Reshaping a nanobody against an archaeal Smr domain

The starting design is a nanobody that lies across a helix of its target, an archaeal Smr domain-containing protein, and reaches over to the target's N-terminal stretch.

Target sequence: MRVKKIKTNCGDFLKLDLHFLSVWQAKEKIRQHLKIAKEFRLSGLYLIHGFNNGNKIKTYIRGGSLENSLRDRGIKSNILPVKGNPGTSGILFLPSNEYCLSEI

Starting nanobody: QVQLVESGGGLVQAGDSLRLSCAASGRSFSDFLMGWFRQAPGKERERVASIFGEDGSTDYADSVKGRFTISRDNAKRTLYLQMNTLKPEDTAVYYCAAFSDGVRAYWGQGTQVTVSS

The two are predicted to dock like this:
């Protein structure tokens, strides 16, 4: 997978496509990309996961489990929807600007 | 895999310029997220500049904006850091780093830059 950046009004995000991964693979990829995004001073991750009912990756990302993992690891961040794109979520590192409190 | 070798460091006077080079070996160069980092004695390593291989976009630490320029030459598989108007505060070991998809970052050995007043 090529390394890509997504520019937003909330900053620049490291793109990570999670389609066709198991939940365990997705967790590992998120962990690795979080380290890189922090090291390179990016604003966060841009996670492409899909939105069908029963989507286990979306449930992990949006259902509280990822938030708990990030908090346990001391990573100050918000998990946010991406405007107009229900198959995509953002992890936004804090502090961030006020325009990015509820969505990317 | 990827090996990174930095060069071009040295001892210079404040106000001087230096150009650092990072020679990369391995299959893919143009697809990497690459950057220059530095670590001064007693401090944590910090990002100086980065460049995305896909679209060529760059970013810089505030402390070096306007003075340093990151660039690359895909044919030579080399990353550059042009450092102008050097200050004593720029004294550090400078590291090249590369990240490809899902794999840990590759790091060079570092090259010393020392800026005297």

Every structure and effect here comes from computer prediction, with nothing measured in a lab. Residues are numbered sequentially along each chain, without an antibody numbering scheme.

The binder's Leu33, Phe37, Arg47 and Ser50 gather around Phe40 of the target helix, and its Arg45 pairs with target Glu39. From the binder's CDR loops, Asp31 pairs with target Arg2, Phe52 rests against the target's first strand, and Phe99 meets target Val3, His33 and Ile36. This design is the running best until a mutant beats it.

What does Phe52Trp do in CDR2? Predicted affinity holds level. The larger ring covers the same target residues as the old one, Val3, Lys4, Lys5, Leu14 and Leu42, so the site appears to have room for either.

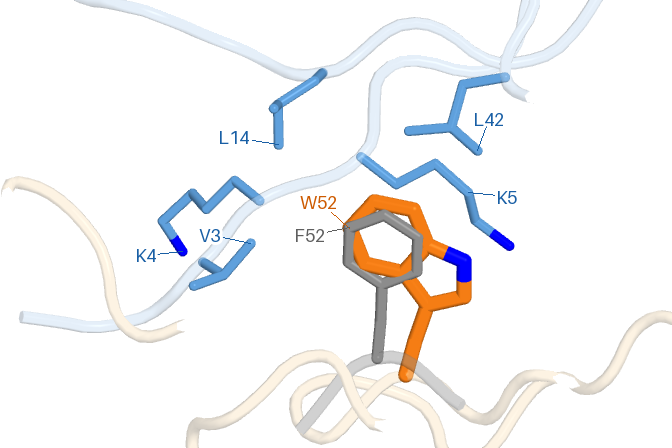
Phe52Trp beside target Val3, Lys4, Lys5, Leu14 and Leu42, with the old side chain gray, the new one orange and target residues blue. The close-ups each come from a single predicted structure, whose polar contacts are dashed; the discussion ignores those that don't recur across predictions.

How does Ser57Asp, also in CDR2, fare? There is no predicted change. Serine's hydrogen bond to target Lys5 gives way to salt bridges with Lys5 and Lys7. Exposed charge pairs may only repay the cost of shedding water.

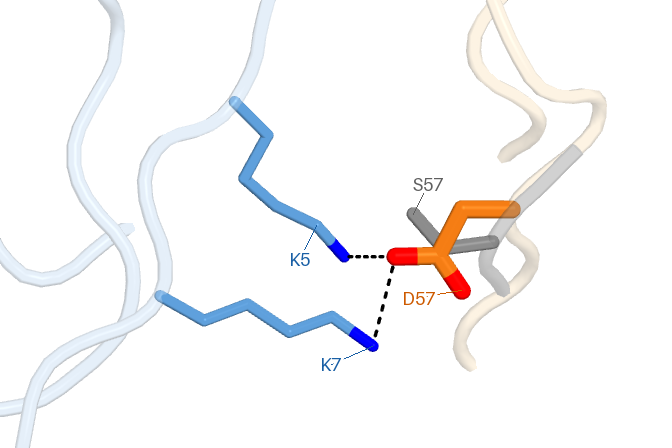
Ser57Asp with target Lys5 and Lys7.

What happens when Phe52Tyr, Ser57Thr and Ala105Val come together? The result is a large predicted loss. The mutant has no reliable placement on the target, so there are no new contacts to read and no single swap can be blamed.

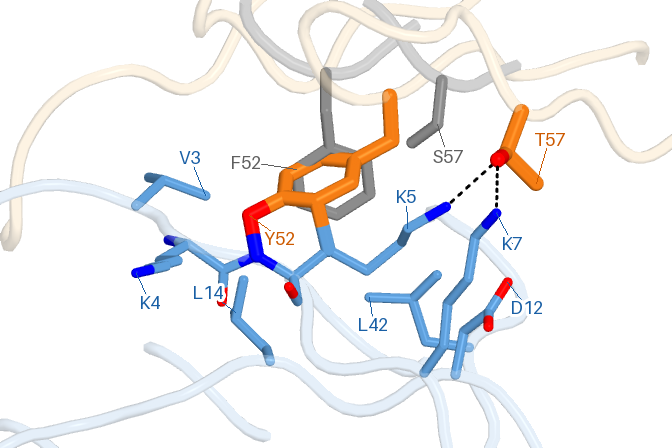
Phe52Tyr and Ser57Thr near target Val3, Lys5, Lys7 and Leu14.

And Phe52Tyr with Ser50Thr and Ser100Ala? Predicted affinity falls steeply, again with the placement uncertain. Tyr52 is common to both triple mutants, and its hydroxyl might sit poorly among the target's Val3, Leu14 and Leu42, but it is never tested alone.

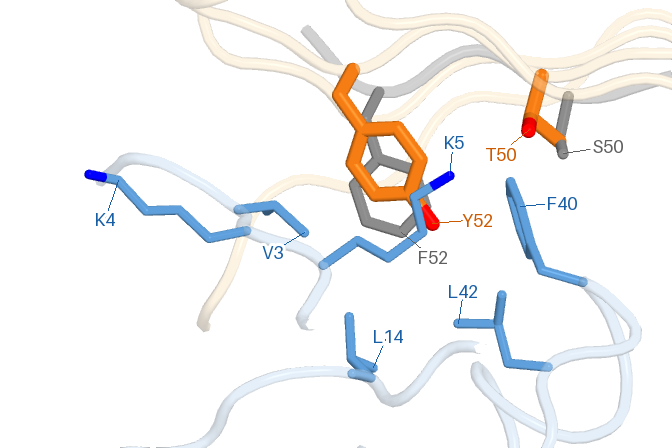
Phe52Tyr and Ser50Thr near target Val3, Leu14, Phe40 and Leu42.

What comes of Val103Thr in CDR3? It brings a predicted gain and becomes the running best. Valine only grazes target Gln32, whereas threonine hydrogen-bonds to it through the binder's backbone. The similarly shaped but more polar residue may help the loop settle against the helix, although binder Phe52 loses touch with target Leu14.

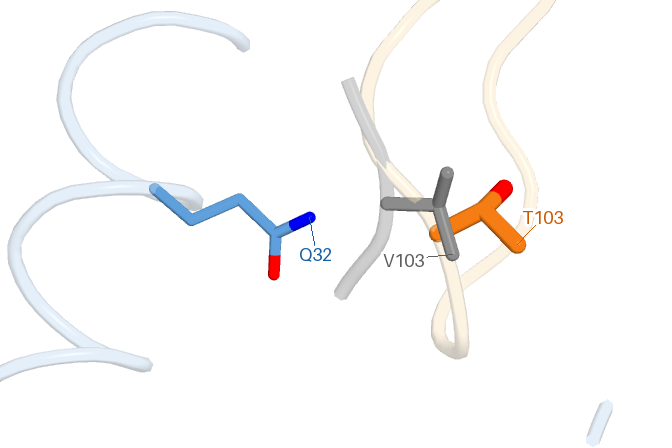
Val103Thr with target Gln32.

How does the design respond to Ala105Leu in CDR3? Predicted affinity stays about the same. Alanine hardly reaches target Ile36, while leucine lies against both Ile36 and Phe40. Binder Asp101 loses a hydrogen bond to target His33, which may offset the added packing.

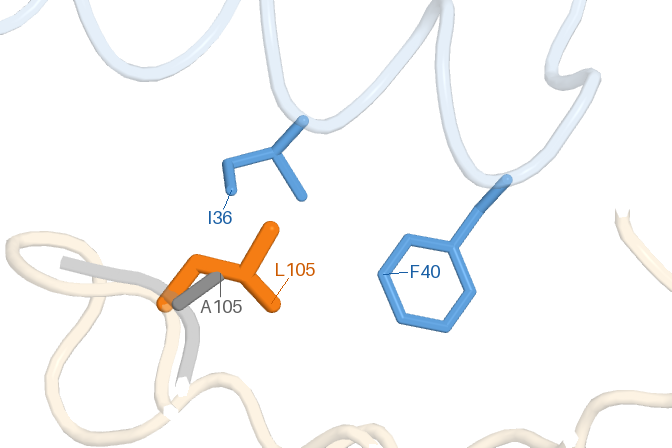
Ala105Leu with target Ile36 and Phe40.

What follows from Leu33Arg, Phe99Leu and Ser100Gly? They give a large predicted loss, and no dependable complex emerges. Binder Leu33 normally lies against target Val3 and Phe40, an unwelcoming place for a charge, though the two CDR3 swaps could also be responsible.

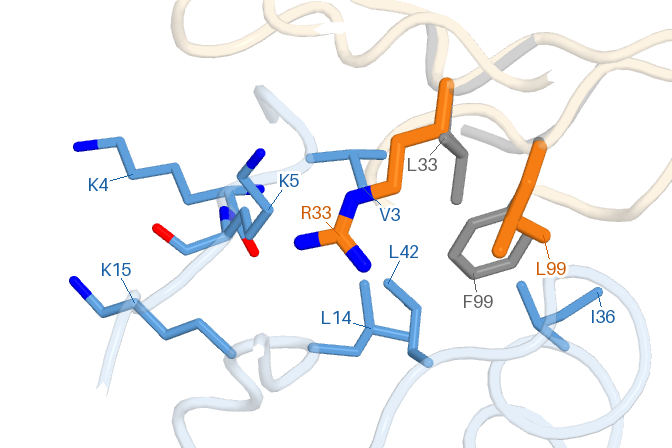
Phe99Leu and Leu33Arg, laid onto the earlier design's pose, near target Val3, Leu14, Ile36 and Leu42.

What about Ala97Ser at the base of CDR3? The prediction is essentially unchanged. Both small side chains just brush target Phe40, and the hydroxyl finds no partner on the target.

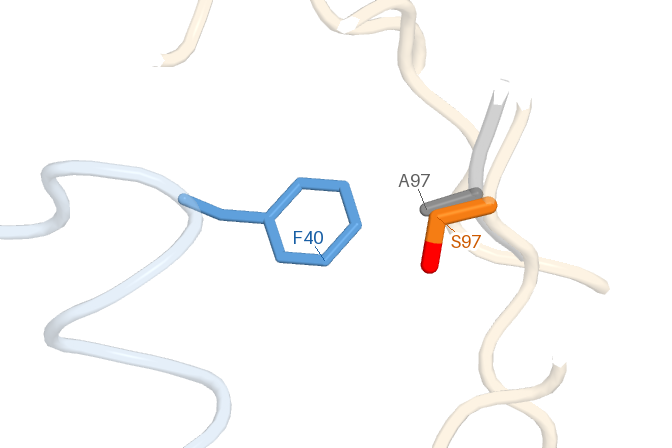
Ala97Ser with target Phe40.

Where does Ser57Tyr lead? Predicted affinity drops sharply, and the binder can no longer be placed with confidence. Serine and aspartate both engage target Lys5 from here, so a bulky ring probably does not fit the space.

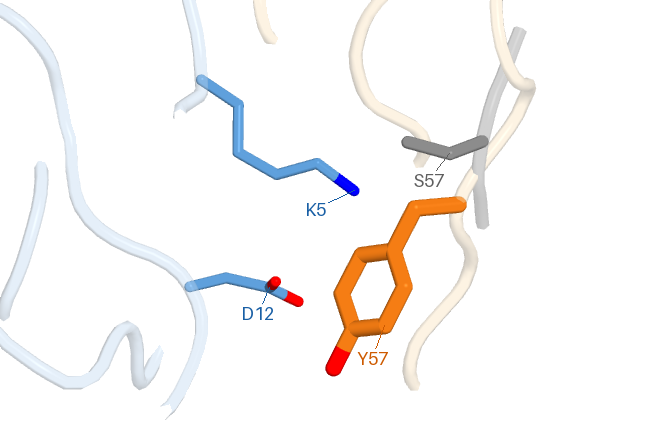
Ser57Tyr with target Lys5 and Asp12.

What is the effect of Asp31Tyr in CDR1? It is a predicted loss. Aspartate forms a salt bridge with target Arg2, while tyrosine makes no lasting contact. Binder Phe32 now meets target Val3, Lys4 and Leu14, but Leu33 and Phe52 both leave the target's Val3, suggesting that the charge pair helps position the loops.

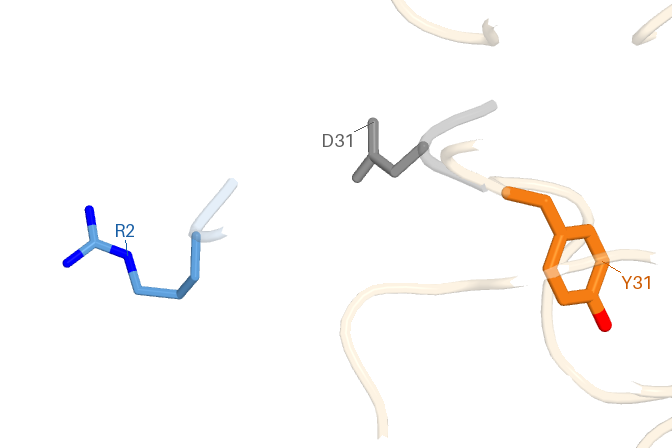
Asp31Tyr with target Arg2.

How does Phe99Thr in CDR3 turn out? Predicted affinity rises, making this the running best. The ring presses against target Val3, Gln32, His33 and Ile36, whereas threonine only skims Val3 and Ile36. New bonds appear elsewhere: binder Ser100 pairs backbone to backbone with target Val3, and binder Asp55 forms a salt bridge with target Lys5. Binder Asp101 now bonds to target His33 through its backbone. Removing bulk seems to let the main chain approach more closely.

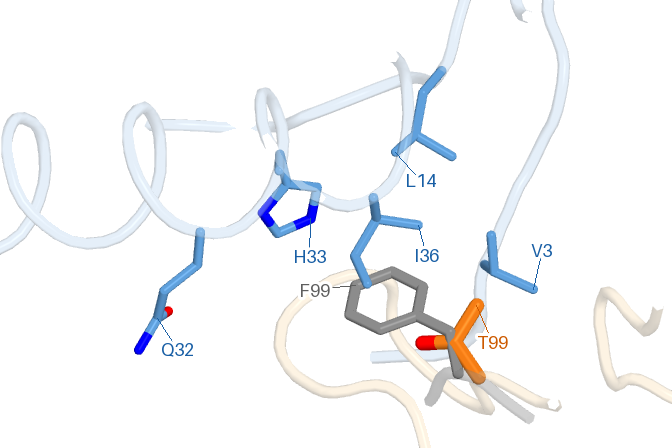
Phe99Thr with target Val3, Gln32, His33 and Ile36.

What does Ala105Leu do on this new background? Once more the predicted effect is neutral. Leucine extends alanine's faint touch into contact with target Ile36, Glu39 and Phe40, and binder Arg45 regains its salt bridge to that glutamate. These contacts do not explain the flat result.

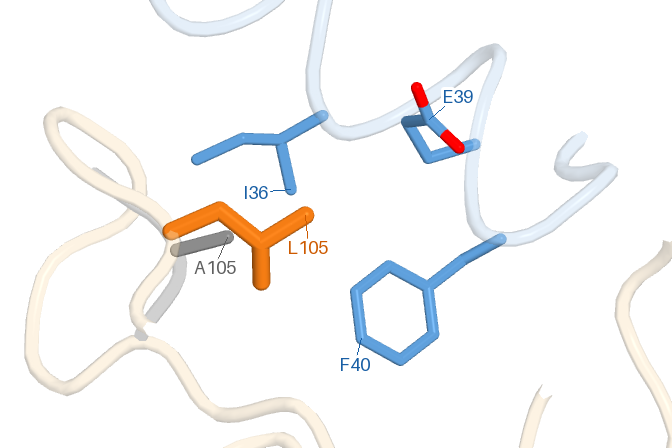
Ala105Leu with target Ile36, Glu39 and Phe40.

And Asp59Gln in CDR2? Predicted affinity barely moves. A glancing contact with target Arg41 is traded for equally faint ones with Lys5 and Asp12, as might be expected at the interface's rim.

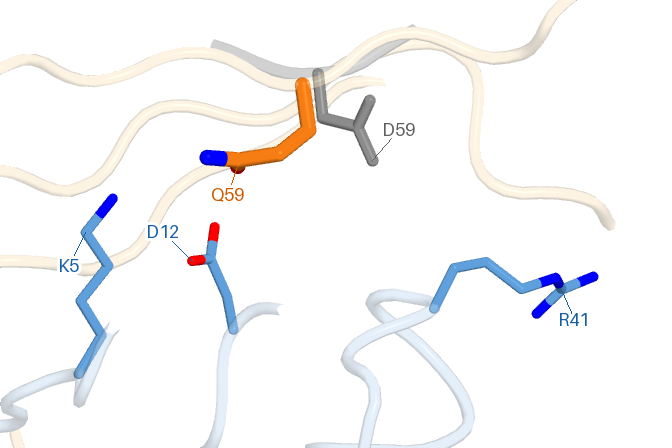
Asp59Gln with target Lys5, Asp12 and Arg41.

What results from Thr99Leu, Gly102Phe and Thr103Leu, all in CDR3? The predicted loss is large. Leu99 reaches target Val3, Ile36 and Phe40, and Leu103 reaches target Val3, Gln32 and His33. However, glycine's backbone hydrogen bond to target His33 disappears, and binder Arg47 lets go of target Phe40. The combined bulk may push the binder out of position.

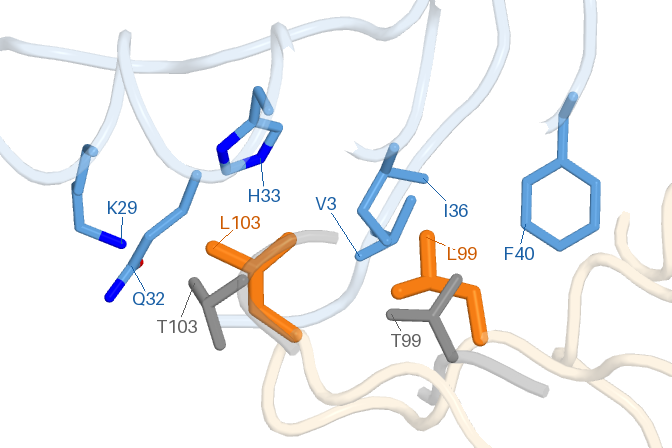
Thr103Leu and Thr99Leu with target Val3, Gln32, His33, Ile36 and Phe40.

How do Phe52Trp, Asp59Gln and Ala105Leu behave together? They produce a predicted gain, and all three enter the running best. Trp52 adds target Val3 to the contacts phenylalanine has on this background, Leu105 covers target Ile36, Glu39 and Phe40, and Gln59 stays marginal near target Asp12. Each swap was neutral alone, so small benefits may be adding up, with none clearly decisive.

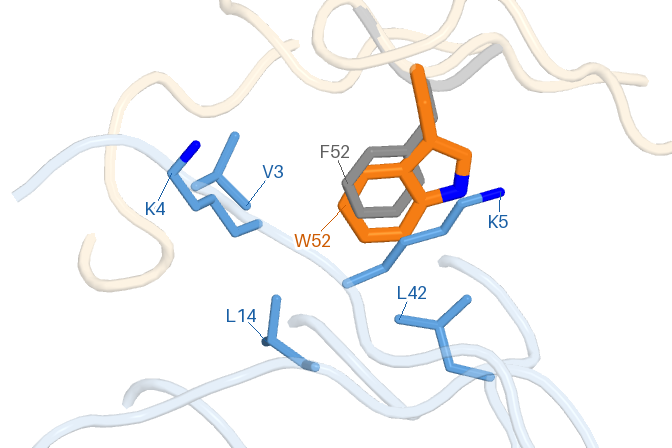
Phe52Trp with target Val3, Lys4, Lys5, Leu14 and Leu42.

What does Asp101Leu bring to CDR3? Predicted affinity falls. Leucine keeps the backbone bond to target His33 and adds contacts with Val3 and Leu14, but binder Asp31 loses target Arg2 and binder Leu33 loses target Val3. The new hydrophobic group appears to displace CDR1.

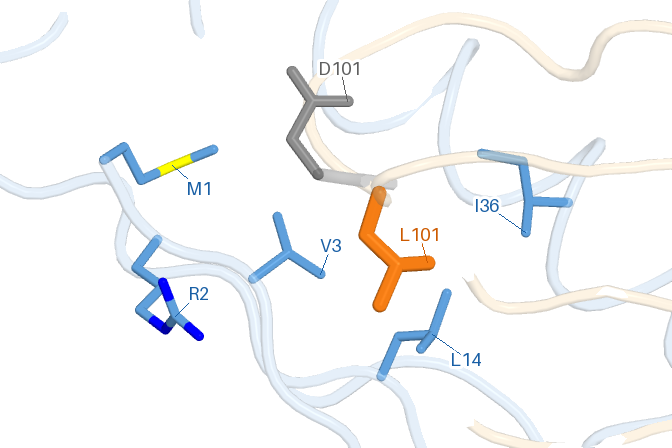
Asp101Leu with target Met1, Arg2, Val3, Leu14 and Ile36.

What about Asp31Tyr, Met34Phe and Gly102Val together? This mutant shows a predicted loss. The salt bridge to target Arg2 and the backbone bond from position 102 to target His33 both vanish, while Phe34, like methionine, scarcely meets target Phe40. Asp31Tyr was already costly alone, so the share of the others is unclear.

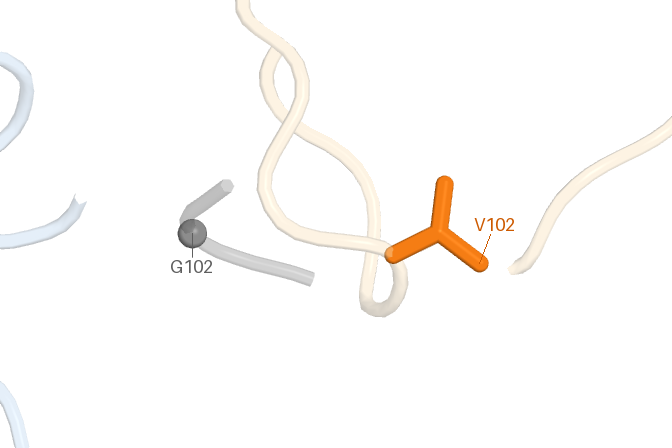
Gly102Val, with the old binder laid onto the new pose and no target residue close enough to be drawn.

How does Ala97Phe play out? A large predicted loss follows, with no trustworthy pose. Alanine and serine both fit beside target Phe40, so a ring here probably crowds that residue or the binder's own neighboring side chains.

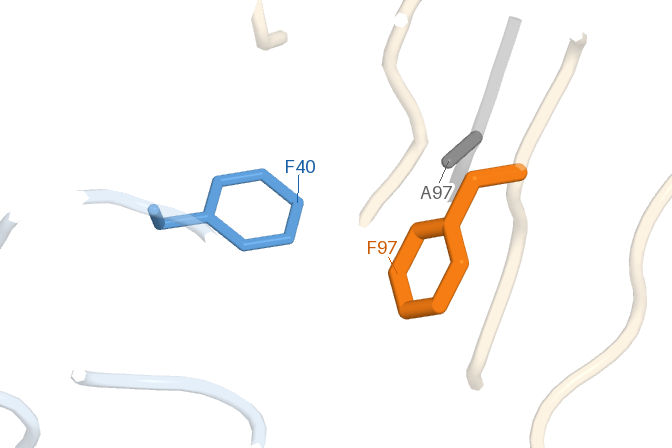
Ala97Phe with target Phe40.

What happens with Leu33Ser, Asp101Ser and Thr103Asn? Predicted affinity plunges, and the binder's position is left unresolved. The swaps shrink the side chain that meets target Val3 and Phe40 and alter the loop lying along target Lys29, Gln32 and His33. Their effects cannot be separated.

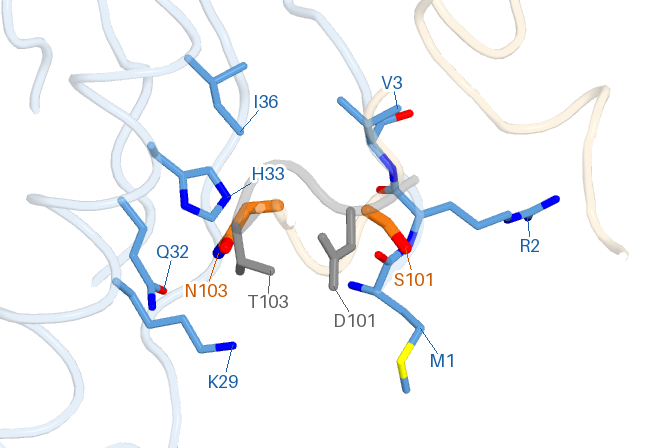
Thr103Asn and Asp101Ser, laid onto the earlier design's pose, near target Met1, Lys29, Gln32 and His33.

The best design overall carries Phe52Trp, Asp59Gln, Phe99Thr, Val103Thr and Ala105Leu. It has a confidently modelled interface and a large predicted gain over the start.

Final nanobody: QVQLVESGGGLVQAGDSLRLSCAASGRSFSDFLMGWFRQAPGKERERVASIWGEDGSTQYADSVKGRFTISRDNAKRTLYLQMNTLKPEDTAVYYCAATSDGTRLYWGQGTQVTVSS

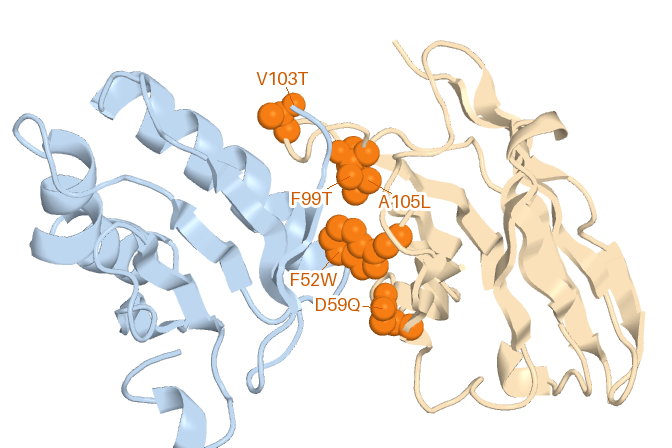
The whole final complex, with the target pale blue, the binder pale orange and side chains that differ from the start as orange spheres.

The predictions favor a binder that surrounds the target's hydrophobic Val3, Ile36 and Phe40 without crowding them. In the best design, binder Leu33, Phe37, Arg47, Ser50 and Leu105 enclose target Phe40, and Trp52 covers the first strand, where phenylalanine also serves. Around the edge, they favor complementary partners: binder Asp31 for target Arg2, Arg45 for target Glu39, and Asp55 with serine or aspartate at 57 for target Lys5.

In CDR3, they favor threonine at 99 and 103, aspartate over leucine at 101, and a backbone free to hydrogen-bond with target Val3 and His33. Large rings at binder positions 31, 57 and 97 are best avoided. Tyrosine at 52 and replacements for Leu33 or Gly102 also deserve caution, though the evidence against them comes only from combined swaps.